Designing a nanobody against the carrier domain of the nonribosomal peptide synthetase VlmS

The target is the VlmS carrier domain from Lecanicillium sp.: SSMSTVEQELRQIWSKVLDVPLRSVTYSANFFSLGGDSITAMQVVSACRARGIIVTVRKVLDCQTIPQLALAAESQA

The starting nanobody, numbered sequentially along its chain rather than by an antibody scheme, is: QVQLQESGGGLVQAGGSLRLSCAAAGRTEGIDLIGWFRQAPGKEREFVGTMLLEGGEPYYADSVKGRFIISRDNAKNTVYLQMNSLKPEDTAVYYCAAFIWGGSSDFFYTYWGQGTQVTVSS

Predicted structure:
């Protein structure tokens, strides 16, 4: 199945913040296994806000895959 | 372009309290989050807590949850870390950090303060 728009944006954000190829940020990829930590989690939150995606640091750290985080995300629009 | 200065550190007996301040100056209008971190001698830097400046609830590391409270004074561009029920293991240099996404670009910035020493004696 195809990824949602939010899932696609989160993949791009993770790729940029974690400095990994976009192809590595699969549907099942784990934030921490890709090298994520508390600092990068805060960078993800900041990058999400710039794209109108509302997530908290807790959600980024607790929702360890793209689909999980996308489900927890809220839109400002 | 953001300058952060921590203050309020010092020596305190176990069980006591301290309030740290993180004052932001410069181009502060784009700051998304302020985070608190600490580093004890010989240990790696440890996350303490963070606050989303536009209305989010603070988030805390398990080791400080229930004892530390992050708050903000919007008028003064200052974030506080209220530290209660202090323990000797809370002894560390405490740092604040500001997290900013660079507008419509894919650039992001993290700015760090110089740190303030907290020492908790038994």
């Amino acid at each position: 199945s195809s990824m949602s728009t939010v899932e696609q944006e989160l993949r791009q954000i993770w790729s940029k913040v974690l400095d990994v190829p976009l192809r590595s940020v699969t549907y099942s990829a784990n934030f921490f296994s890709l090298g994520g930590d508390s600092i990068t989690a805060m960078q993800v939150v900041s990058a999400c806000r710039a794209r109108g995606i509302i997530v908290t640091v807790r959600k980024v750290l607790d929702c360890q895959t793209i689909p999980q985080l996308a489900l927890a995300a809220e839109s400002q629009a | 372009q953001v300058q952060l200065q921590e203050s309020g550190g010092g020596l305190v007996q176990a069980g006591g309290s301290l309030r740290l301040s993180c004052a932001a100056a410069g181009r502060t209008e784009g700051i998304d989050l302020i985070g608190w971190f600490r580093q004890a001698p010989g240990k790696e830097r440890e996350f303490v807590g963070t606050m989303l400046l536009e209305g989010g609830e603070p988030y805390y590391a398990d080791s400080v949850k229930g004892r530390f409270i992050i708050s903000r004074d919007n008028a003064k561009n200052t974030v506080y870390l209220q530290m209660n029920s202090l323990k000797p293991e809370d002894t560390a240099v405490y740092y604040c950090a500001a997290f900013i996404w660079g507008g419509s670009s894919d650039f992001f910035y993290t700015y760090w303060g110089q740190g303030t020493q907290v020492t908790v004696s038994s």

Every structure and outcome here comes from comparing computed models, not from measurement.

We begin with two mutations in the nanobody, Tyr59 to Asn in CDR2 and Gly103 to Tyr in CDR3. Tyr59 rests against the target's Val57, Arg58 and Leu61, while Gly103 has no lasting contact. Predicted binding is much weaker. The variant has no reliable placement on the target, and the lost aromatic surface is one possible reason.

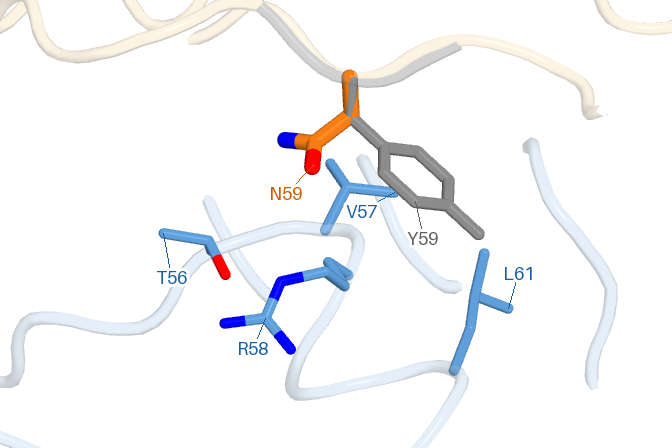
Tyr59 to Asn, overlaid on the earlier pose near target Val57, Arg58 and Leu61, with the old side chain gray, the new one orange and target residues blue. Dashes in these pictures mark polar contacts in a single prediction; the description keeps to bonds found in a majority of the models.

Now we change Leu33 to Gly and Tyr59 to Lys. Leu33, in CDR1, lies on the target's Met42, Val45 and Ser46, and Tyr59 is again on its patch around Val57. This variant is predicted to bind far more weakly. Its position is uncertain, but glycine removes a hydrophobic side chain, and lysine may be repelled by the target's Arg58.

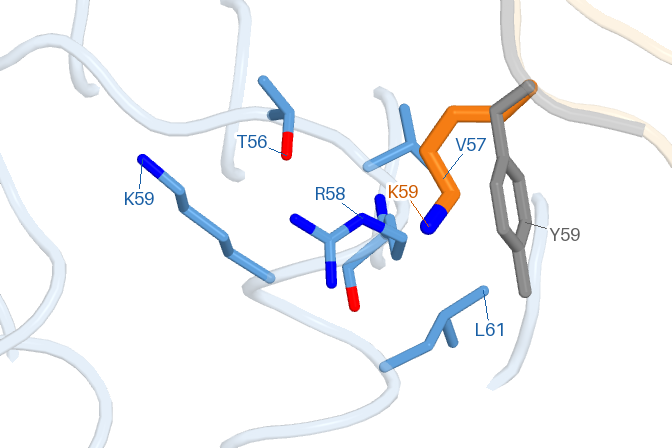
Tyr59 to Lys, overlaid on the earlier pose near target Val57, Arg58 and Leu61.

Next come Tyr59 to Leu, Phe99 to Tyr and Thr110 to Val. Beyond the Tyr59 patch, these involve CDR3, where Phe99 covers the target's Ile39, Met42 and Gln43, and Thr110 hydrogen-bonds to Gln43. The combination is expected to hurt badly. No dependable complex emerges. Valine cannot make threonine's side-chain hydrogen bond, though any of the three mutations could be responsible.

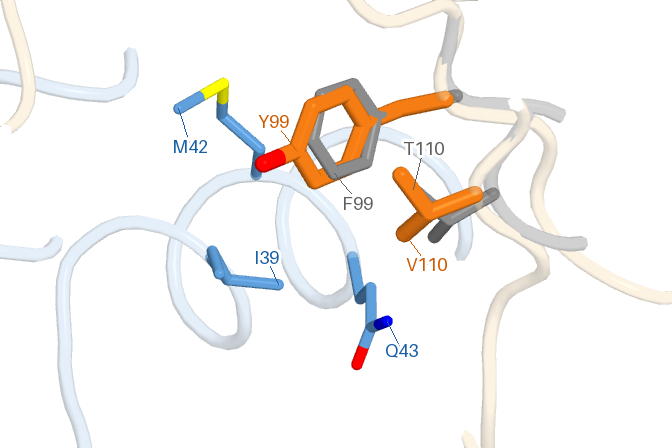
Phe99 to Tyr and Thr110 to Val, overlaid on the earlier pose beside target Ile39, Met42 and Gln43.

Consider Glu54 to Leu, Phe99 to Asp and Ile100 to Phe. Glu54 in CDR2 forms a salt bridge with the target's Arg49, Phe99 sits by Met42, and Ile100 only grazes Ser46. We expect a much weaker binder. The model cannot settle on an arrangement, perhaps because a charged aspartate is a poor substitute for a ring on a largely hydrophobic surface.

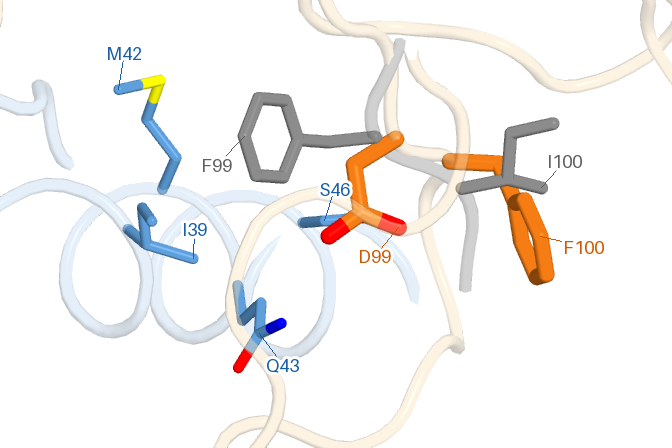
Phe99 to Asp and Ile100 to Phe, overlaid on the earlier pose near target Ile39, Met42, Gln43 and Ser46.

Another variant pairs Asp32 to Tyr with Phe99 to Ile. Asp32 in CDR1 hydrogen-bonds to the target's Ser46 and pairs with the charge of Arg49, while Phe99 covers the patch around Met42. The pair is predicted to be very harmful. Again there is no trustworthy structure, although giving up both a salt bridge and an aromatic ring could account for it.

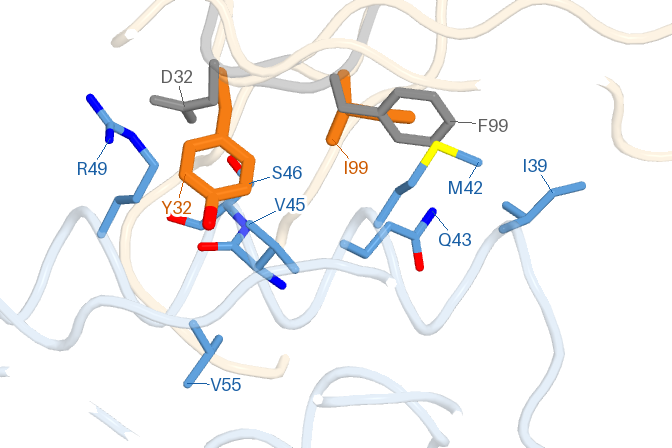
Asp32 to Tyr and Phe99 to Ile, overlaid on the earlier pose near target Met42, Gln43, Ser46 and Arg49.

Within CDR2, we try Leu52 to Tyr and Tyr59 to Asp. Leu52 touches only the target's Arg49, and Tyr59 lies over Val57, Arg58 and Leu61. Predicted binding is stronger, and this becomes the working design. Tyr52 reaches the target's Val45, Arg49 and Thr56 and hydrogen-bonds to the backbone of Val57. Asp59 hydrogen-bonds to the backbone of both Val57 and Arg58. The two probably anchor CDR2 on this stretch of exposed backbone, with aspartate's charge suiting the nearby arginine.

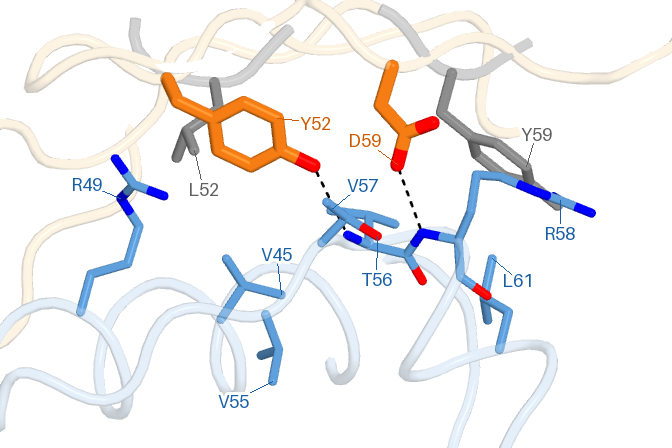
Leu52 to Tyr and Tyr59 to Asp beside target Val45, Arg49, Thr56, Val57 and Arg58.

From there, we make Leu33 to Phe and Thr110 to Leu. In the starting complex, Leu33 meets the target's Met42, Val45 and Ser46, and Thr110 bonds to Gln43. The result is predicted to bind much more weakly. It has no credible pose, so crowding by the larger ring and loss of the hydrogen bond are only guesses.

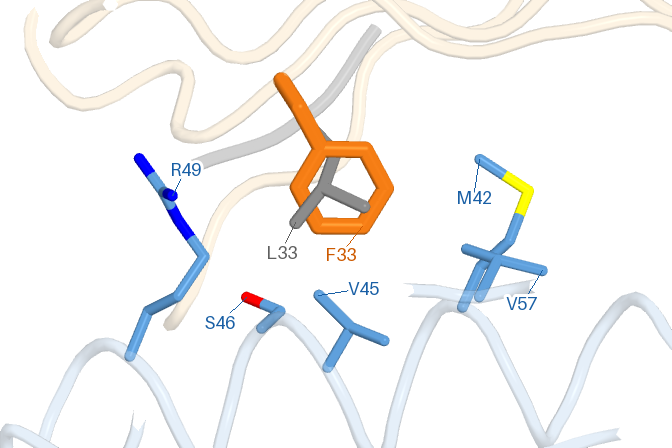
Leu33 to Phe among target Met42, Val45, Ser46 and Arg49.

Take Tyr52 back to Leu, together with Glu54 to Gln. Tyr52 spans the target's Val45, Arg49 and Thr56 and bonds to the Val57 backbone, whereas Glu54 now hardly reaches Arg49. These mutations are expected to hurt considerably. Gln54 leans on the target's Arg49, but Leu52 merely brushes Val45 and Arg49, and the backbone hydrogen bond from the nanobody's Gly55 to Arg49 disappears. Leucine seems too short to replace tyrosine's contacts.

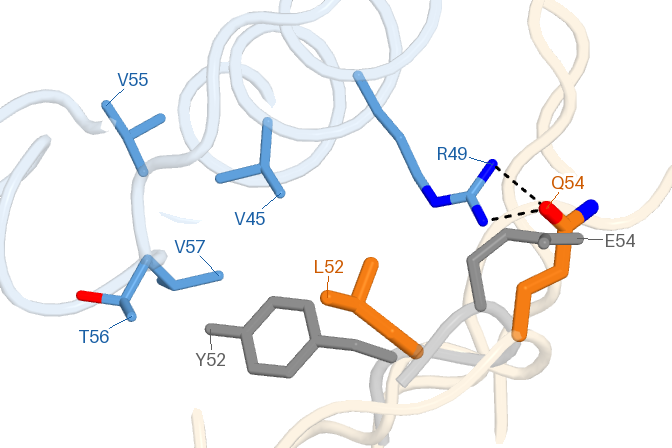
Tyr52 to Leu and Glu54 to Gln near target Val45, Arg49, Thr56 and Val57.

We turn to Tyr52 to His and Phe99 to Asp. Tyr52 holds the contacts just described, and Phe99 now rests on the target's Met42 and Gln43. Predicted binding is far weaker. No convincing complex forms, as in the earlier variant with Asp99, which casts suspicion on that charge without clearing histidine.

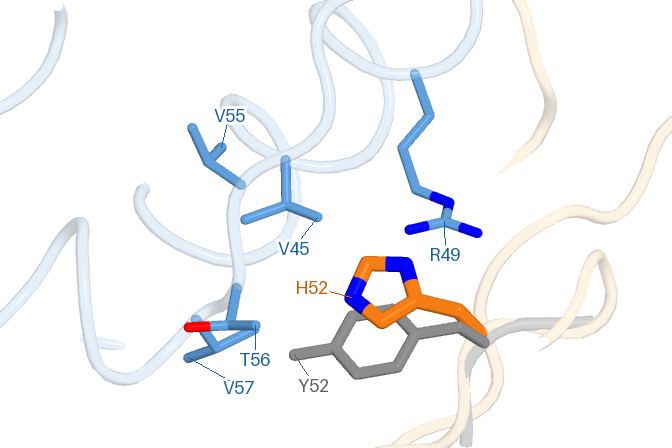
Tyr52 to His, overlaid on the earlier pose near target Val45, Arg49, Thr56 and Val57.

Staying in CDR2, we change Gly55 to Val and Asp59 to Gln. The Gly55 backbone bonds to the target's Arg49, and Asp59 to the backbone of Val57 and Arg58. This variant is expected to be a weaker binder. The new valine makes no stable contact, and Gln59 touches the target's Thr56 and keeps only the bond to Val57. Glu54 regains its salt bridge with the target's Arg49, but that apparently does not offset the lost hydrogen bonds.

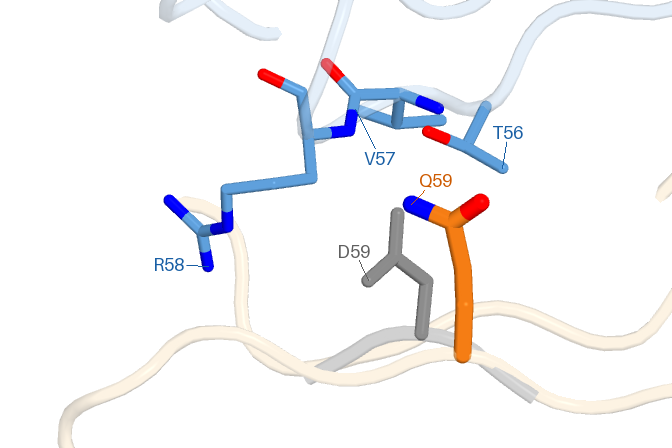
Asp59 to Gln beside target Thr56, Val57 and Arg58.

Then come Thr50 to Asn and Gly55 to Arg. Thr50, also in CDR2, touches the target's Met42 and Val57, and Gly55 has its backbone bond to Arg49. The prediction is for much weaker binding. Asn50 retains only Met42, Arg55 puts a positive charge near the target's Arg49, and the nanobody's Asp32 lets go of Ser46. Poorer packing and repulsion may both contribute.

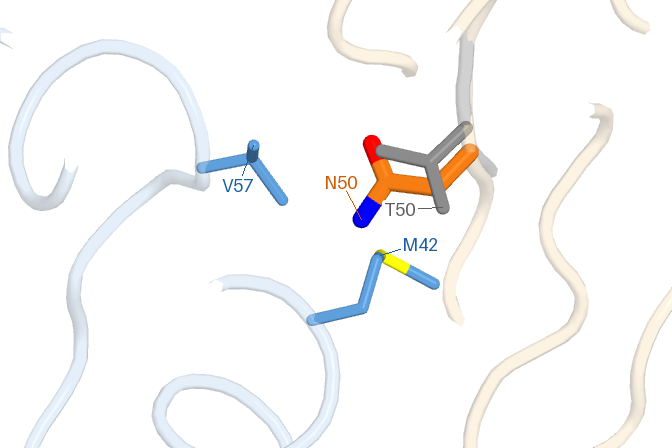
Thr50 to Asn beside target Met42 and Val57.

Now we combine Glu54 to Gln with Gly103 to Lys. Glu54 has only marginal contact with the target's Arg49, and Gly103 has no persistent partner. The variant is predicted to bind more tightly and becomes the working design. Gln54 and Lys103 just skim the target's Arg49 and Ala50, respectively, while the nanobody's Asp106 gains a backbone hydrogen bond with Lys16. A small shift in CDR3 may help, but the mutated residues' own contacts do not explain the gain.

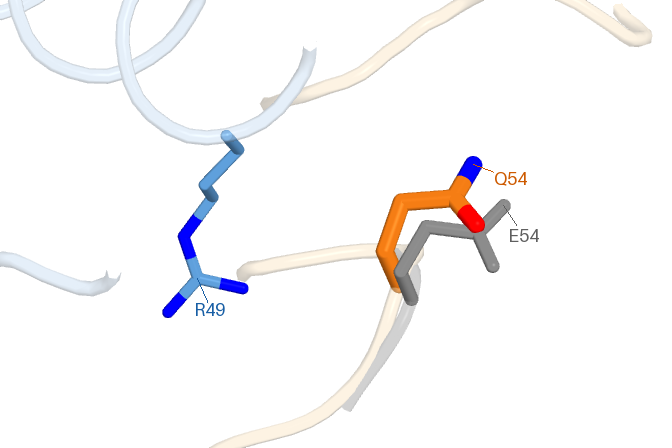
Glu54 to Gln beside target Arg49.

Here we change all three loops, with Gly35 to Phe, Tyr52 to Arg and Phe108 to Leu. Gly35 scarcely meets the target's Met42, Tyr52 covers Val45, Arg49, Thr56 and Val57, and Phe108 touches Lys16, Val17 and Gln43. Together they are predicted to be helpful, and we carry all three forward. Phe35 presses on the target's Met42, Leu108 keeps Gln43, and Arg52 lies against Arg49 despite their like charges. The nanobody's Leu33 moves from Met42 to Arg49, where Asp32 forms a salt bridge. Filling the space beside methionine is a plausible benefit, though no mutation is tested alone.

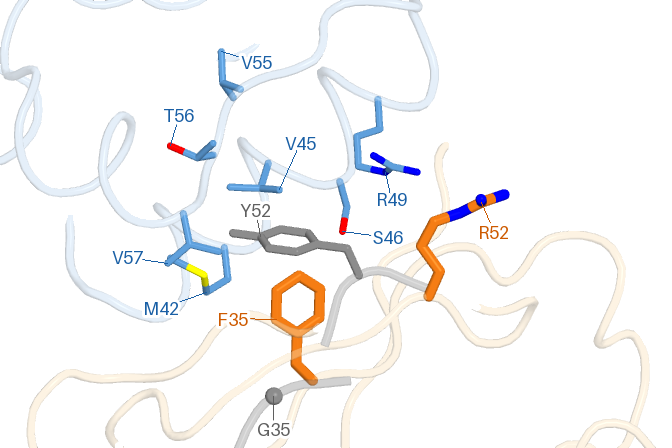
Tyr52 to Arg and Gly35 to Phe near target Met42, Val45, Arg49 and Val57.

On this background we try Phe99 to Ile and Ser105 to Phe. Phe99 contacts the target's Met42, Gln43 and Ser46, and Ser105 has no regular contact. We expect a far weaker binder. Ile99 keeps the same three neighbors and Phe105 finds none, but the nanobody's Phe47 loses the target's Met42, Asp59 loses Val57, and Trp101 loses Lys16. The smaller, branched side chain may seat the whole interface differently.

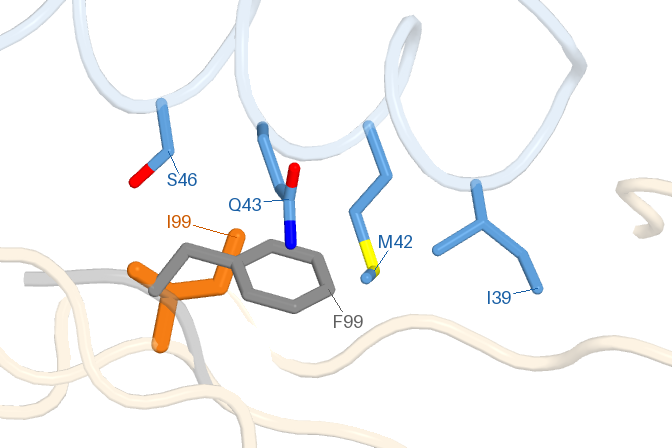
Phe99 to Ile near target Ile39, Met42, Gln43 and Ser46.

Suppose we revert Phe35 to Gly and Leu108 to Phe, leaving Arg52 in place. Phe35 sits on the target's Met42 and Leu108 on Gln43. The reversal is predicted to be strongly harmful. Gly35 is almost out of reach of Met42, although Leu33 returns there, and Phe108 touches the target's Val17 and Gln43. The earlier gain therefore probably depends on Phe35, Leu108 or both, rather than on Arg52 alone.

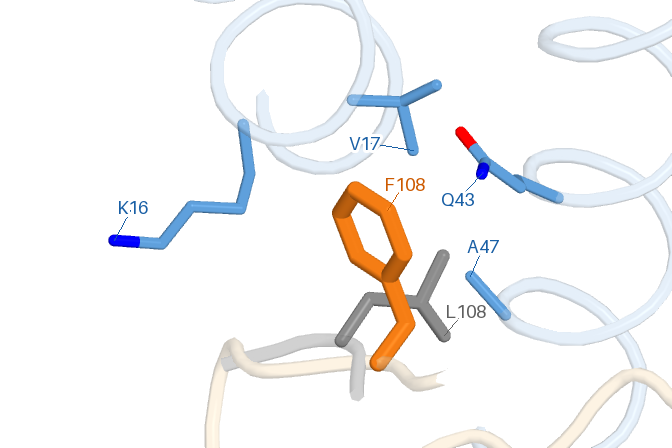
Leu108 to Phe near target Lys16, Val17, Gln43 and Ala47.

Next we make Asp32 to Thr, Leu33 to Glu and Phe99 to Tyr. Asp32 and Leu33 both engage the target's Arg49, by charge and by packing, and Phe99 lies on Met42, Gln43 and Ser46. Predicted binding is much weaker. The model finds no secure placement. Moving the negative charge along CDR1 or adding a hydroxyl to the ring could each be at fault.

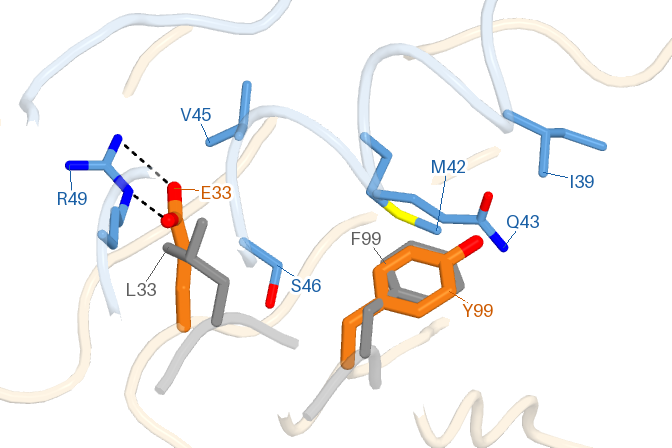
Phe99 to Tyr and Leu33 to Glu, overlaid on the earlier pose near target Met42, Gln43, Ser46 and Arg49.

We also pair Glu29 to Val with Phe99 to Ile. Glu29 in CDR1 has no consistent contact, while Phe99 has its three target neighbors, Met42, Gln43 and Ser46. This variant is predicted to bind far more weakly. Val29 stays clear of the target and Ile99 keeps those neighbors, yet Phe47, Asp59 and Trp101 lose the same contacts as in the variant with Phe105. The shared pattern points to isoleucine as the likely cause.

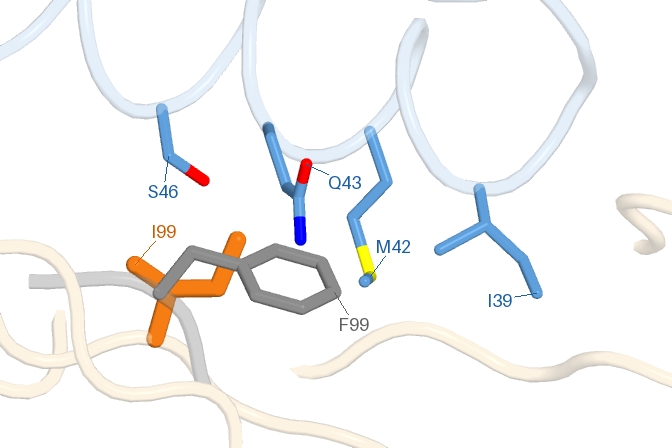
Phe99 to Ile beside target Ile39, Met42, Gln43 and Ser46.

The best design overall carries Gly35 to Phe, Leu52 to Arg, Glu54 to Gln, Tyr59 to Asp, Gly103 to Lys and Phe108 to Leu. It is predicted to bind much more tightly than the starting nanobody, with a confidently modelled interface.

Its sequence is: QVQLQESGGGLVQAGGSLRLSCAAAGRTEGIDLIFWFRQAPGKEREFVGTMRLQGGEPDYADSVKGRFIISRDNAKNTVYLQMNSLKPEDTAVYYCAAFIWGKSSDFLYTYWGQGTQVTVSS

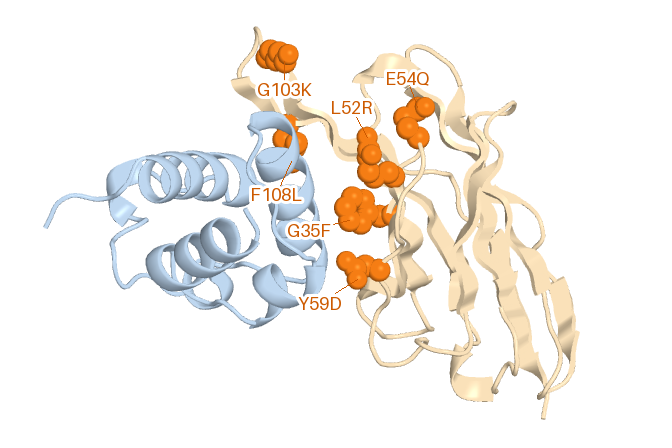
The final complex, with the target pale blue, the nanobody pale orange and side chains that differ from the start as orange spheres.

So what does this target want? The predictions favor an aromatic cluster around its Met42, supplied by the nanobody's Phe35, Phe37, Phe47 and Phe99, with Phe37 and Trp112 covering the target's Ile39. Trp101 lies across the target's Lys16, Ala47, Ala50 and Arg51. Around this core, acidic side chains meet the target's positive charges: Asp32 pairs with Arg49, Asp62 with Arg58, and Asp106 with Lys16 and Arg51. The predictions also favor a long side chain at nanobody position 52, tyrosine or arginine depending on its companions, and a short acidic one at 59, beside the target's Val57. At the target's Gln43, the best design offers Leu108 for packing and Thr110 for a hydrogen bond.

Above all, the predictions argue against replacing Phe99, since every variant with tyrosine, isoleucine or aspartate there is expected to bind much more weakly. They also discourage disturbing the nanobody's Asp32, Leu33, Gly55 or Thr110, though those positions change only alongside others, so their individual importance is less certain.